Side-chain requirements for a nanobody against a DUF6953 family protein

The site on this DUF6953 family protein from Pseudomonadota poses a problem of mixed chemistry. Its largely helical surface carries aromatic and aliphatic side chains among polar ones, with acidic and basic groups as little as a helical turn apart. A binder must cover the nonpolar surface and satisfy the polar groups, yet a charge that attracts one target residue may repel its neighbour.

Target sequence: MKATASDAAAWMKNFIESNAILYQEVAVGEIIRQFGDHLSTVNSNGNLAISAAVLKVFNTITGNDVVWVRSERMWRKRQPYDSPGRQQP

Starting nanobody (VHH) sequence: QVQLQESGGGLVQAGGSLRLSCAGSGRLSDYEFVAWFRQAPGKEREFVSSIYFDNGLTVYRDSVKGRFTIARDNAANAVYLQMNSLKPEDTAVYYCAAYDRPSNKLYWGQGTQVTVSS

The two are predicted to dock like this:
């Protein structure tokens, strides 16, 4: 039975809870290794990326509590200094 | 729980090279991966490179691909980061970390300073 998008998303959330920060490069590598390459995709730049299905669940279960920091390509918990919304510069 | 110590940092001119070492108090091959991160003053810590011990898979941040090489040495119980063609923007404290999958925890070293002068 193949691992689901929910399994990978839960791992991502738990990783952030344990380690504070989750870099996209770490996440995609671990998702492929722990859950399988069916939960990965190739983005427009030709690089491995986390599947949209995983990100959809991840965004849902973390809500506004987790932000994406574009400049560092990583997720972390929201801080008082963050702008509204999930995306930060 | 492993204790990690980085070494090999220092001051180097742009275009130069440095080799960082990450040594562990316990067997690094018992961990899922070892990775290098860096943090420049006033910036958040960023991923640099990682290596998986079972199959040797390596991952690199795009900005260091072709310039940096991560390698493992199981006999020496160490992971290395060979940094070539260094640029001033590579100036940072470099940290190694080992990921323990059962505990879902990264264990961090104390960091080594790399300073690249123009």

Residues are numbered sequentially along each chain, not by an antibody scheme. All structures and changes in binding described here come from computation, not measurement. Each candidate carries one mutation in the binder and is compared with the baseline, the best design up to that point, which is initially the starting nanobody.

(1) R101Y, in CDR3, reduces predicted binding. The original arginine forms a salt bridge with target E30 and rests against target Q34, although it also lies near the like charge of target R33. With tyrosine, the complex cannot be modelled reliably, so its contacts are unknown. Losing the attraction to E30 plausibly costs more than relief from R33 repays.

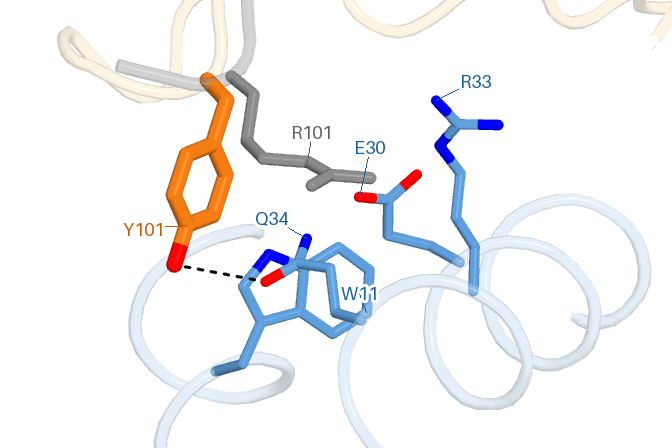
R101Y is shown near target W11, E30, R33 and Q34, with the old side chain gray, the new one orange and target residues blue. Throughout, dashed lines are the polar contacts of just the one model drawn; only those that persist from model to model count as bonds in the text.

(2) With R101N, computed binding goes down, and again no dependable binding geometry emerges. Asparagine can donate hydrogen bonds, but it is neutral and much shorter than arginine. Polarity alone appears to be a poor substitute for the salt bridge to target E30, and the baseline keeps R101.

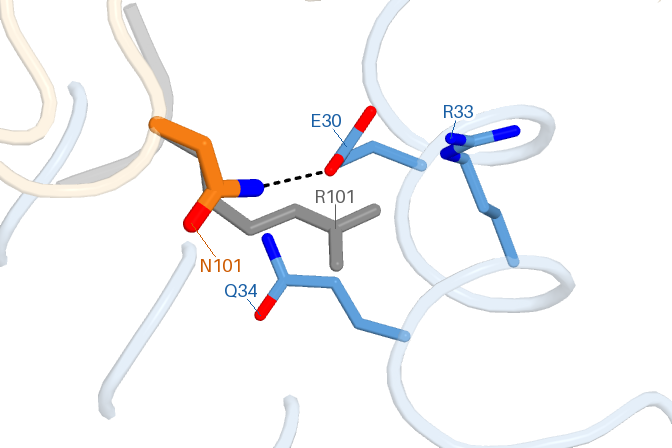
R101N is shown with target E30, R33 and Q34.

(3) E32D, in CDR1, leaves predicted binding essentially unchanged. The glutamate pairs with target R33 but sits close to the negative charge of target E30. The shorter aspartate loses the salt bridge and keeps the unfavourable neighbour. Elsewhere, binder Y52 gains contact with target E30, and binder N104 loses contact with target F15. The salt bridge seems to be worth little in this setting, and the mutation is not adopted.

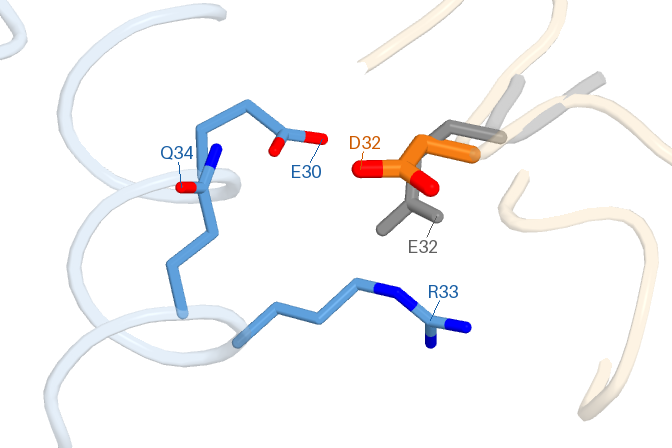
E32D is shown beside target E30, R33 and Q34.

(4) K105R, in CDR3, makes no appreciable difference to computed binding. Lysine and arginine each form a hydrogen bond to the backbone of target S18. Both are long, positively charged donors and appear interchangeable in this role, so the baseline retains lysine.

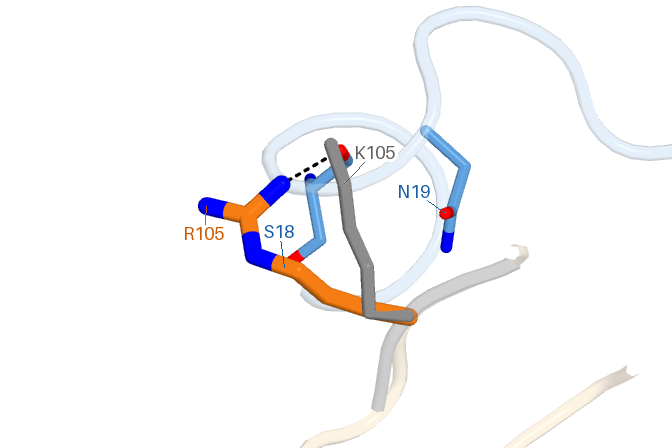
K105R is shown with target S18 and N19.

(5) Predicted binding is sharply reduced by Y52D, in CDR2. The tyrosine makes a hydrogen bond to target E30 and lies against target R33, whereas the aspartate variant yields no trustworthy model of the complex. The mutation removes both a broad ring and a hydrogen-bond donor, and it probably adds repulsion by placing an acid near E30.

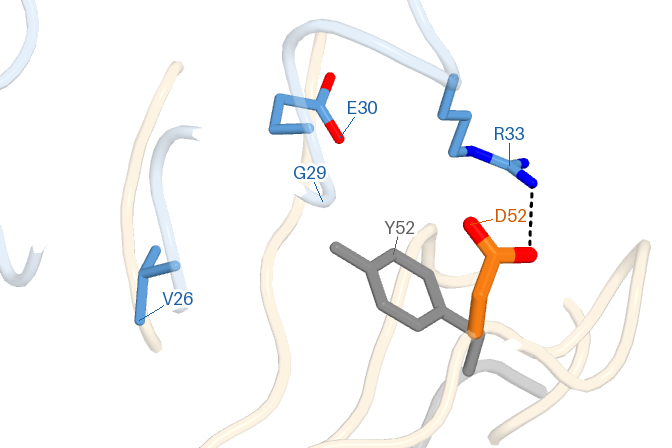
Y52D is shown among target V26, G29, E30 and R33.

(6) Y52F lowers computed binding. Phenylalanine preserves the ring that meets target R33 but lacks the hydroxyl that bonds to target E30. The binding geometry becomes uncertain, so the new contacts cannot be read. Because the hydroxyl is the only chemical difference, the result suggests that an aromatic ring here also needs a donor group.

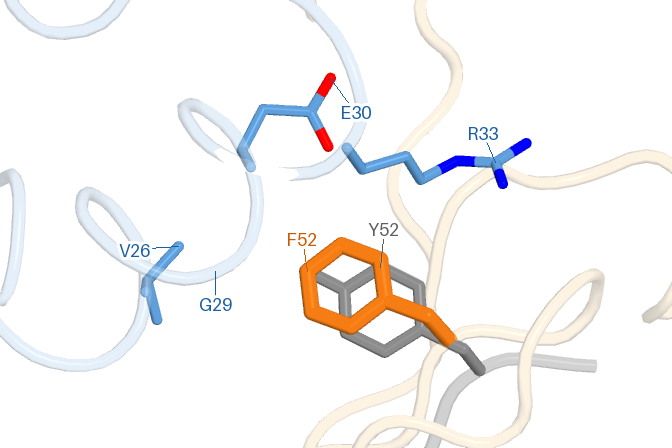
Y52F is shown with target V26, G29, E30 and R33.

(7) For D54S, in CDR2, predicted binding is reduced. The aspartate forms a salt bridge with target R33, which neutral serine cannot reproduce, and the variant has no well-defined placement on the target. Unlike binder E32, D54 meets R33 without lying close to target E30, which may explain why its charge is useful. D54 stays in the baseline.

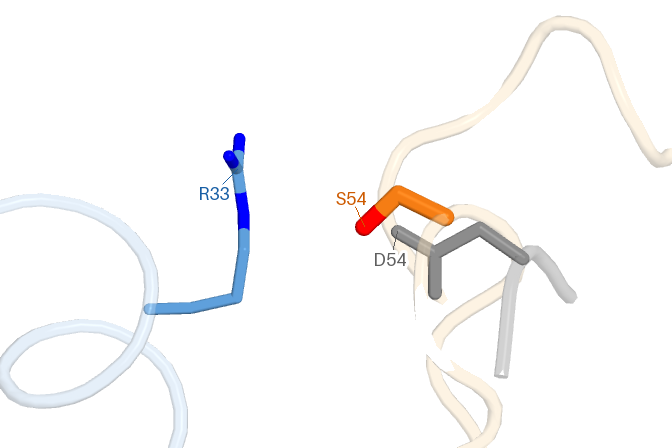
D54S is shown next to target R33.

(8) Computed binding goes down with Y52I. Isoleucine is hydrophobic, but it offers neither a flat face for target R33 nor a donor for target E30. No reliable complex is obtained, which limits interpretation, but nonpolar bulk alone does not seem to replace tyrosine.

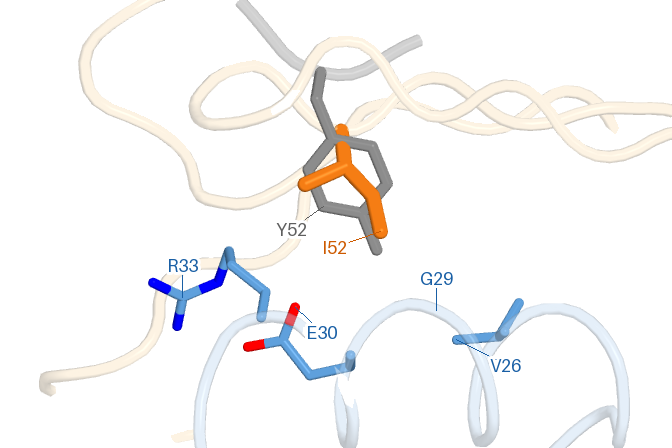
Y52I is shown near target V26, G29, E30 and R33.

(9) E32S improves predicted binding. Serine gives up the salt bridge to target R33, but it replaces the like-charge encounter with target E30 by a hydrogen bond to that residue. Binder Y52 also gains contact with E30, while binder N104 gains a hydrogen bond to target S18 and loses contact with target F15. Aspartate gives up the same salt bridge without benefit, so the gain probably comes from exchanging an acid for a neutral donor. E32S enters the baseline.

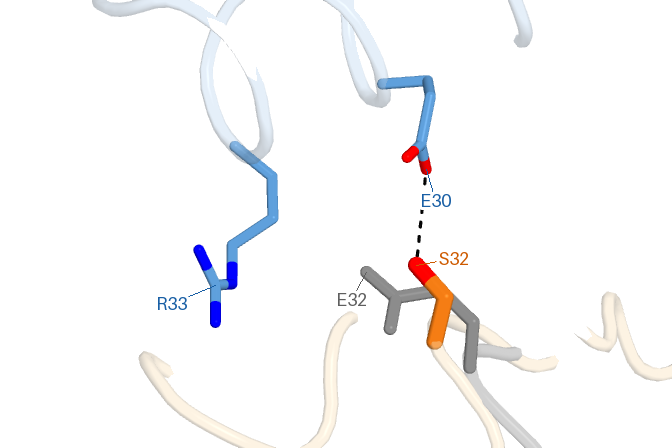
E32S is shown with target E30 and R33.

(10) R101K reduces computed binding. Lysine still touches target Q34 and no longer crowds the charge of target R33, but the salt bridge to target E30 is gone. Positive charge is therefore not sufficient in the model. Together with the tyrosine and asparagine results, this suggests that reaching E30 requires the length and broad guanidinium group of arginine, which is retained.

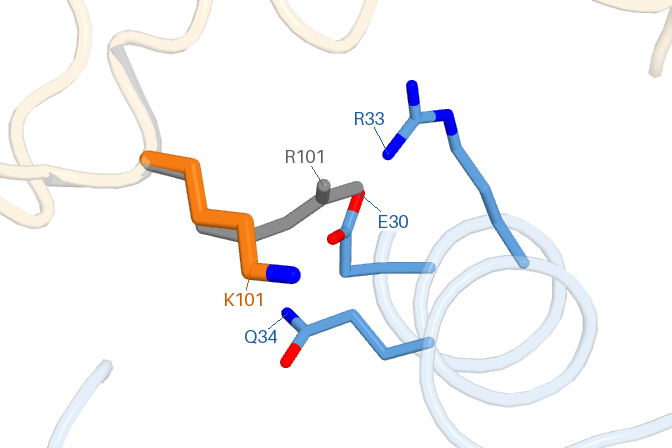
R101K is shown beside target E30, R33 and Q34.

(11) With L106M, in CDR3, computed binding goes up. In the baseline, leucine lies against target F15, and its backbone makes a hydrogen bond to target N19. Methionine keeps both interactions and also rests against N19, perhaps because its unbranched, flexible chain follows the surface more closely. Elsewhere, binder F33 gains contact with target E30, binder N104 sits less closely against target S18, and binder R61 is no longer near the like charge of target R73. These shifts may also affect the result. L106M is carried forward alongside E32S.

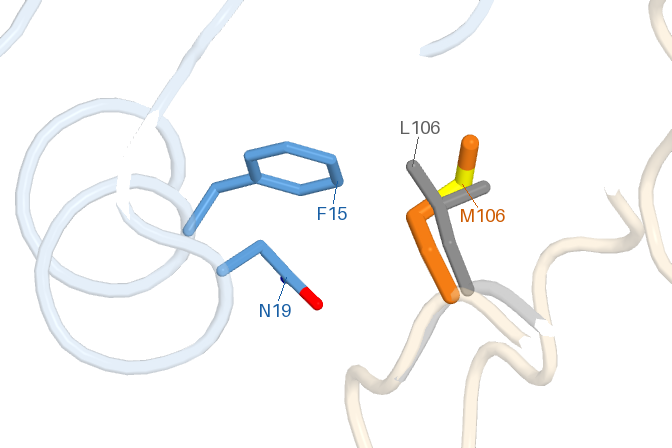
L106M is shown with target F15 and N19.

(12) Predicted binding is reduced by Y52Q. In the current baseline, tyrosine covers target G29, E30 and R33 and bonds to both the side chain and backbone of E30. Glutamine keeps contact with R33 and finds a hydrogen bond to the backbone of G29, but it loses E30. New contacts elsewhere, including a hydrogen bond from binder S32 to target R33, do not compensate. A donor without a ring appears insufficient.

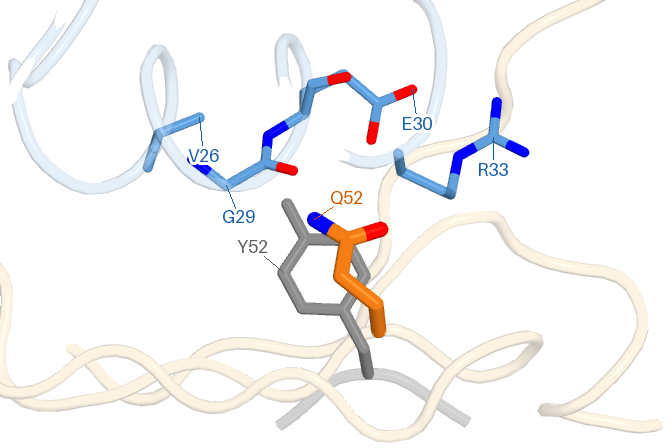
Y52Q is shown among target V26, G29, E30 and R33.

(13) Y52N brings a large drop in computed binding, and the complex cannot be modelled with confidence. Asparagine has the same amide as glutamine on a shorter chain, so it probably covers even less of the stretch from target G29 to R33. It matches aspartate in size and also fares very poorly, suggesting that lost bulk matters even without an added negative charge.

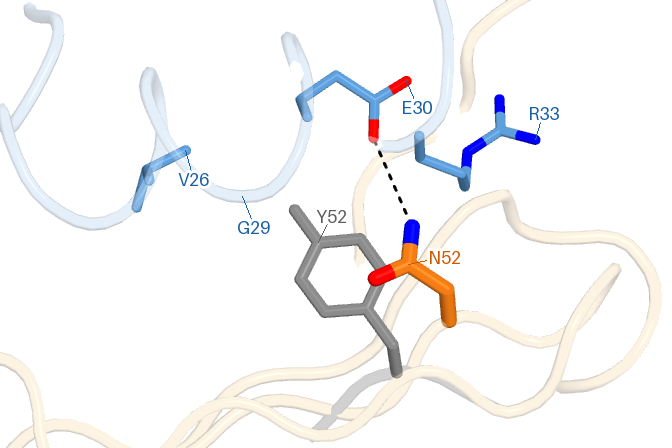
Y52N is shown near target V26, G29, E30 and R33.

(14) Y52W greatly improves predicted binding. Tryptophan keeps tyrosine's contacts with target G29, E30 and R33, extends to target V26, and still makes a hydrogen bond to the E30 side chain, though not to its backbone. Binder N55 and L57 now lie against target R33, with N55 also forming a hydrogen bond to it. Binder R101 is no longer close to that arginine's charge, and binder F33 loses contact with E30. The indole combines a wide aromatic face with an NH donor, and each of the other replacements lacks one or both features, which may explain the whole series. Y52W joins the baseline.

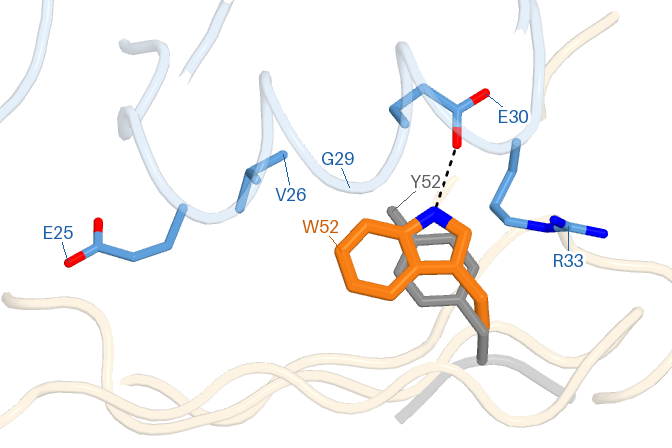
Y52W is shown with target E25, V26, G29, E30 and R33.

(15) For Y99I, in CDR3, computed binding goes down. Tyrosine contacts target W11, F15 and E30 and forms a hydrogen bond to W11. Isoleucine retains F15 and E30 but loses W11 entirely. Other parts of the interface loosen too: binder R45 loses its backbone hydrogen bond to target Y23, and binder W52 sits less closely against E30. Despite some new contacts elsewhere, the reach and hydroxyl of tyrosine seem to be missed, and Y99 stays.

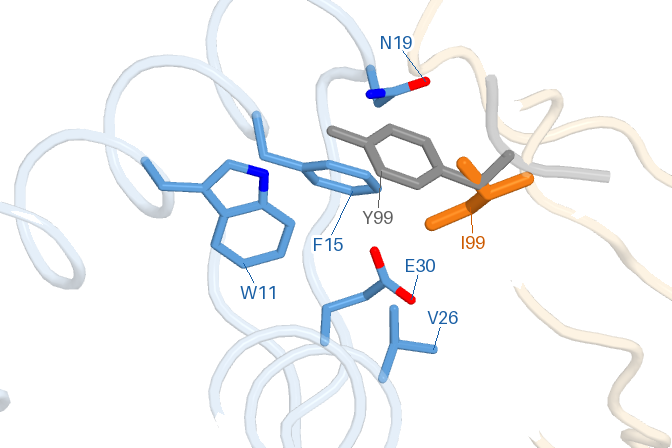
Y99I is shown with target W11, F15, N19, V26 and E30.

(16) T58K, in CDR2, leaves predicted binding about the same. Neither threonine nor lysine makes a persistent contact with the target, so the added charge has no evident partner. Binder N55 loses its hydrogen bond to target R33, and binder L57 its contact with that residue, at no clear cost. The mutation is not kept.

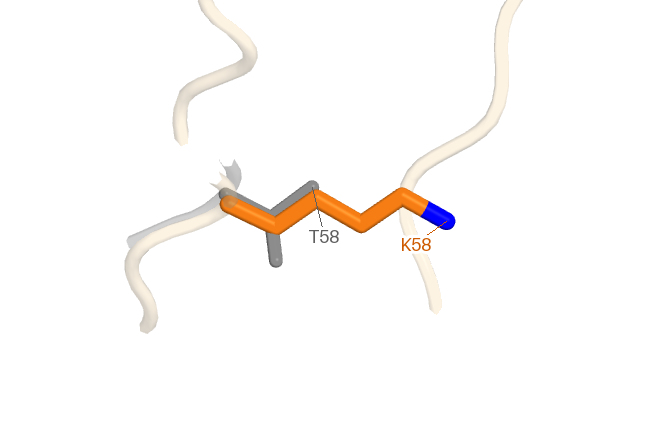
T58K is shown with no target residue close enough to be drawn.

(17) F33Y, in CDR1, reduces predicted binding. Phenylalanine rests on target V26, and tyrosine keeps that contact while also touching target E30. However, the added hydroxyl makes no hydrogen bond to the target, and burying an unpaired polar group may be costly. Binder N55 and L57 also disengage from target R33, and binder R101 again approaches its like charge. The baseline keeps phenylalanine.

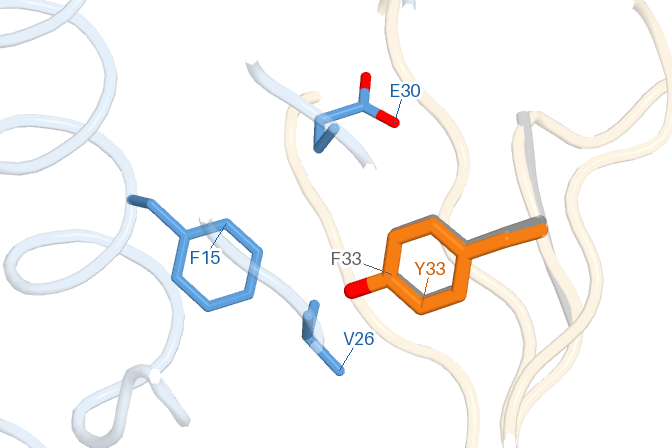
F33Y is shown near target F15, V26 and E30.

(18) Computed binding goes down with V59Y, in CDR2. Valine contacts target E25, and the larger tyrosine additionally reaches target V28 and L48. Meanwhile, binder N55 and L57 lose their contacts with target R33, and binder R101 comes near that residue's charge. The ring may displace the loop, but T58K loses some of the same contacts without a penalty, so the contacts explain this result only in part. Valine is retained.

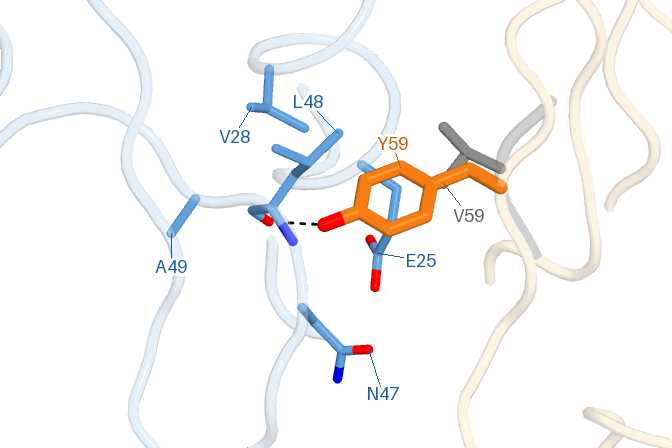
V59Y is shown with target E25, V28, N47, L48 and A49.

The best design overall is candidate 14, which combines E32S, L106M and Y52W. Its predicted binding is greatly improved over that of the starting nanobody, and its interface is modelled with confidence.

Final sequence: QVQLQESGGGLVQAGGSLRLSCAGSGRLSDYSFVAWFRQAPGKEREFVSSIWFDNGLTVYRDSVKGRFTIARDNAANAVYLQMNSLKPEDTAVYYCAAYDRPSNKMYWGQGTQVTVSS

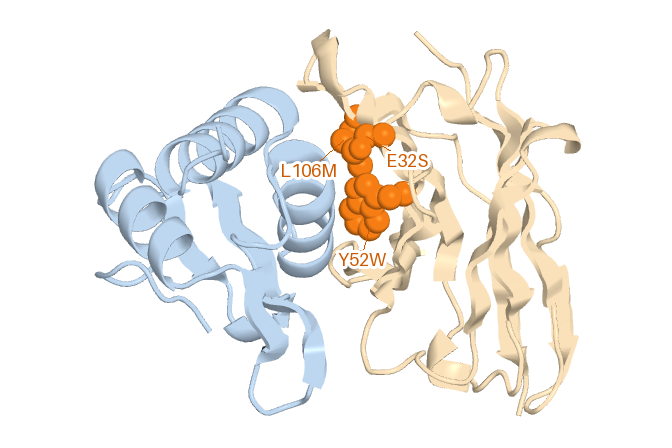
The whole final complex is shown with the target pale blue, the binder pale orange and the side chains that differ from the start as orange spheres.

The predictions favour a binder organised around target E30 and R33. At binder position 52, they call for a large aromatic side chain with a hydrogen-bond donor, preferably tryptophan, spanning the target helix from V26 to R33. Target E30 is best served by that donor, a small neutral donor at binder position 32 and arginine at position 101. Target R33 is paired with an aspartate at binder position 54.

On the adjoining surface, the models favour tyrosine at binder position 99 to reach target W11, and methionine at position 106 against target F15 and N19. They prefer phenylalanine to tyrosine at position 33, over target V26, and compact valine to tyrosine at position 59, beside target E25. Binder framework residues F37, R45 and F47 engage target Y23, and binder N104 makes hydrogen bonds to target N14, S18 and N19, although none of these positions is varied here. Binder position 105 accepts lysine or arginine, and position 58 threonine or lysine.

The predictions argue against acids close to target E30, smaller or donor-free side chains at binder position 52, and loss of the salt bridges made by binder D54 and R101. They also discourage enlarging side chains merely to add contacts, since the extra contacts at binder positions 33 and 59 come with reduced computed binding.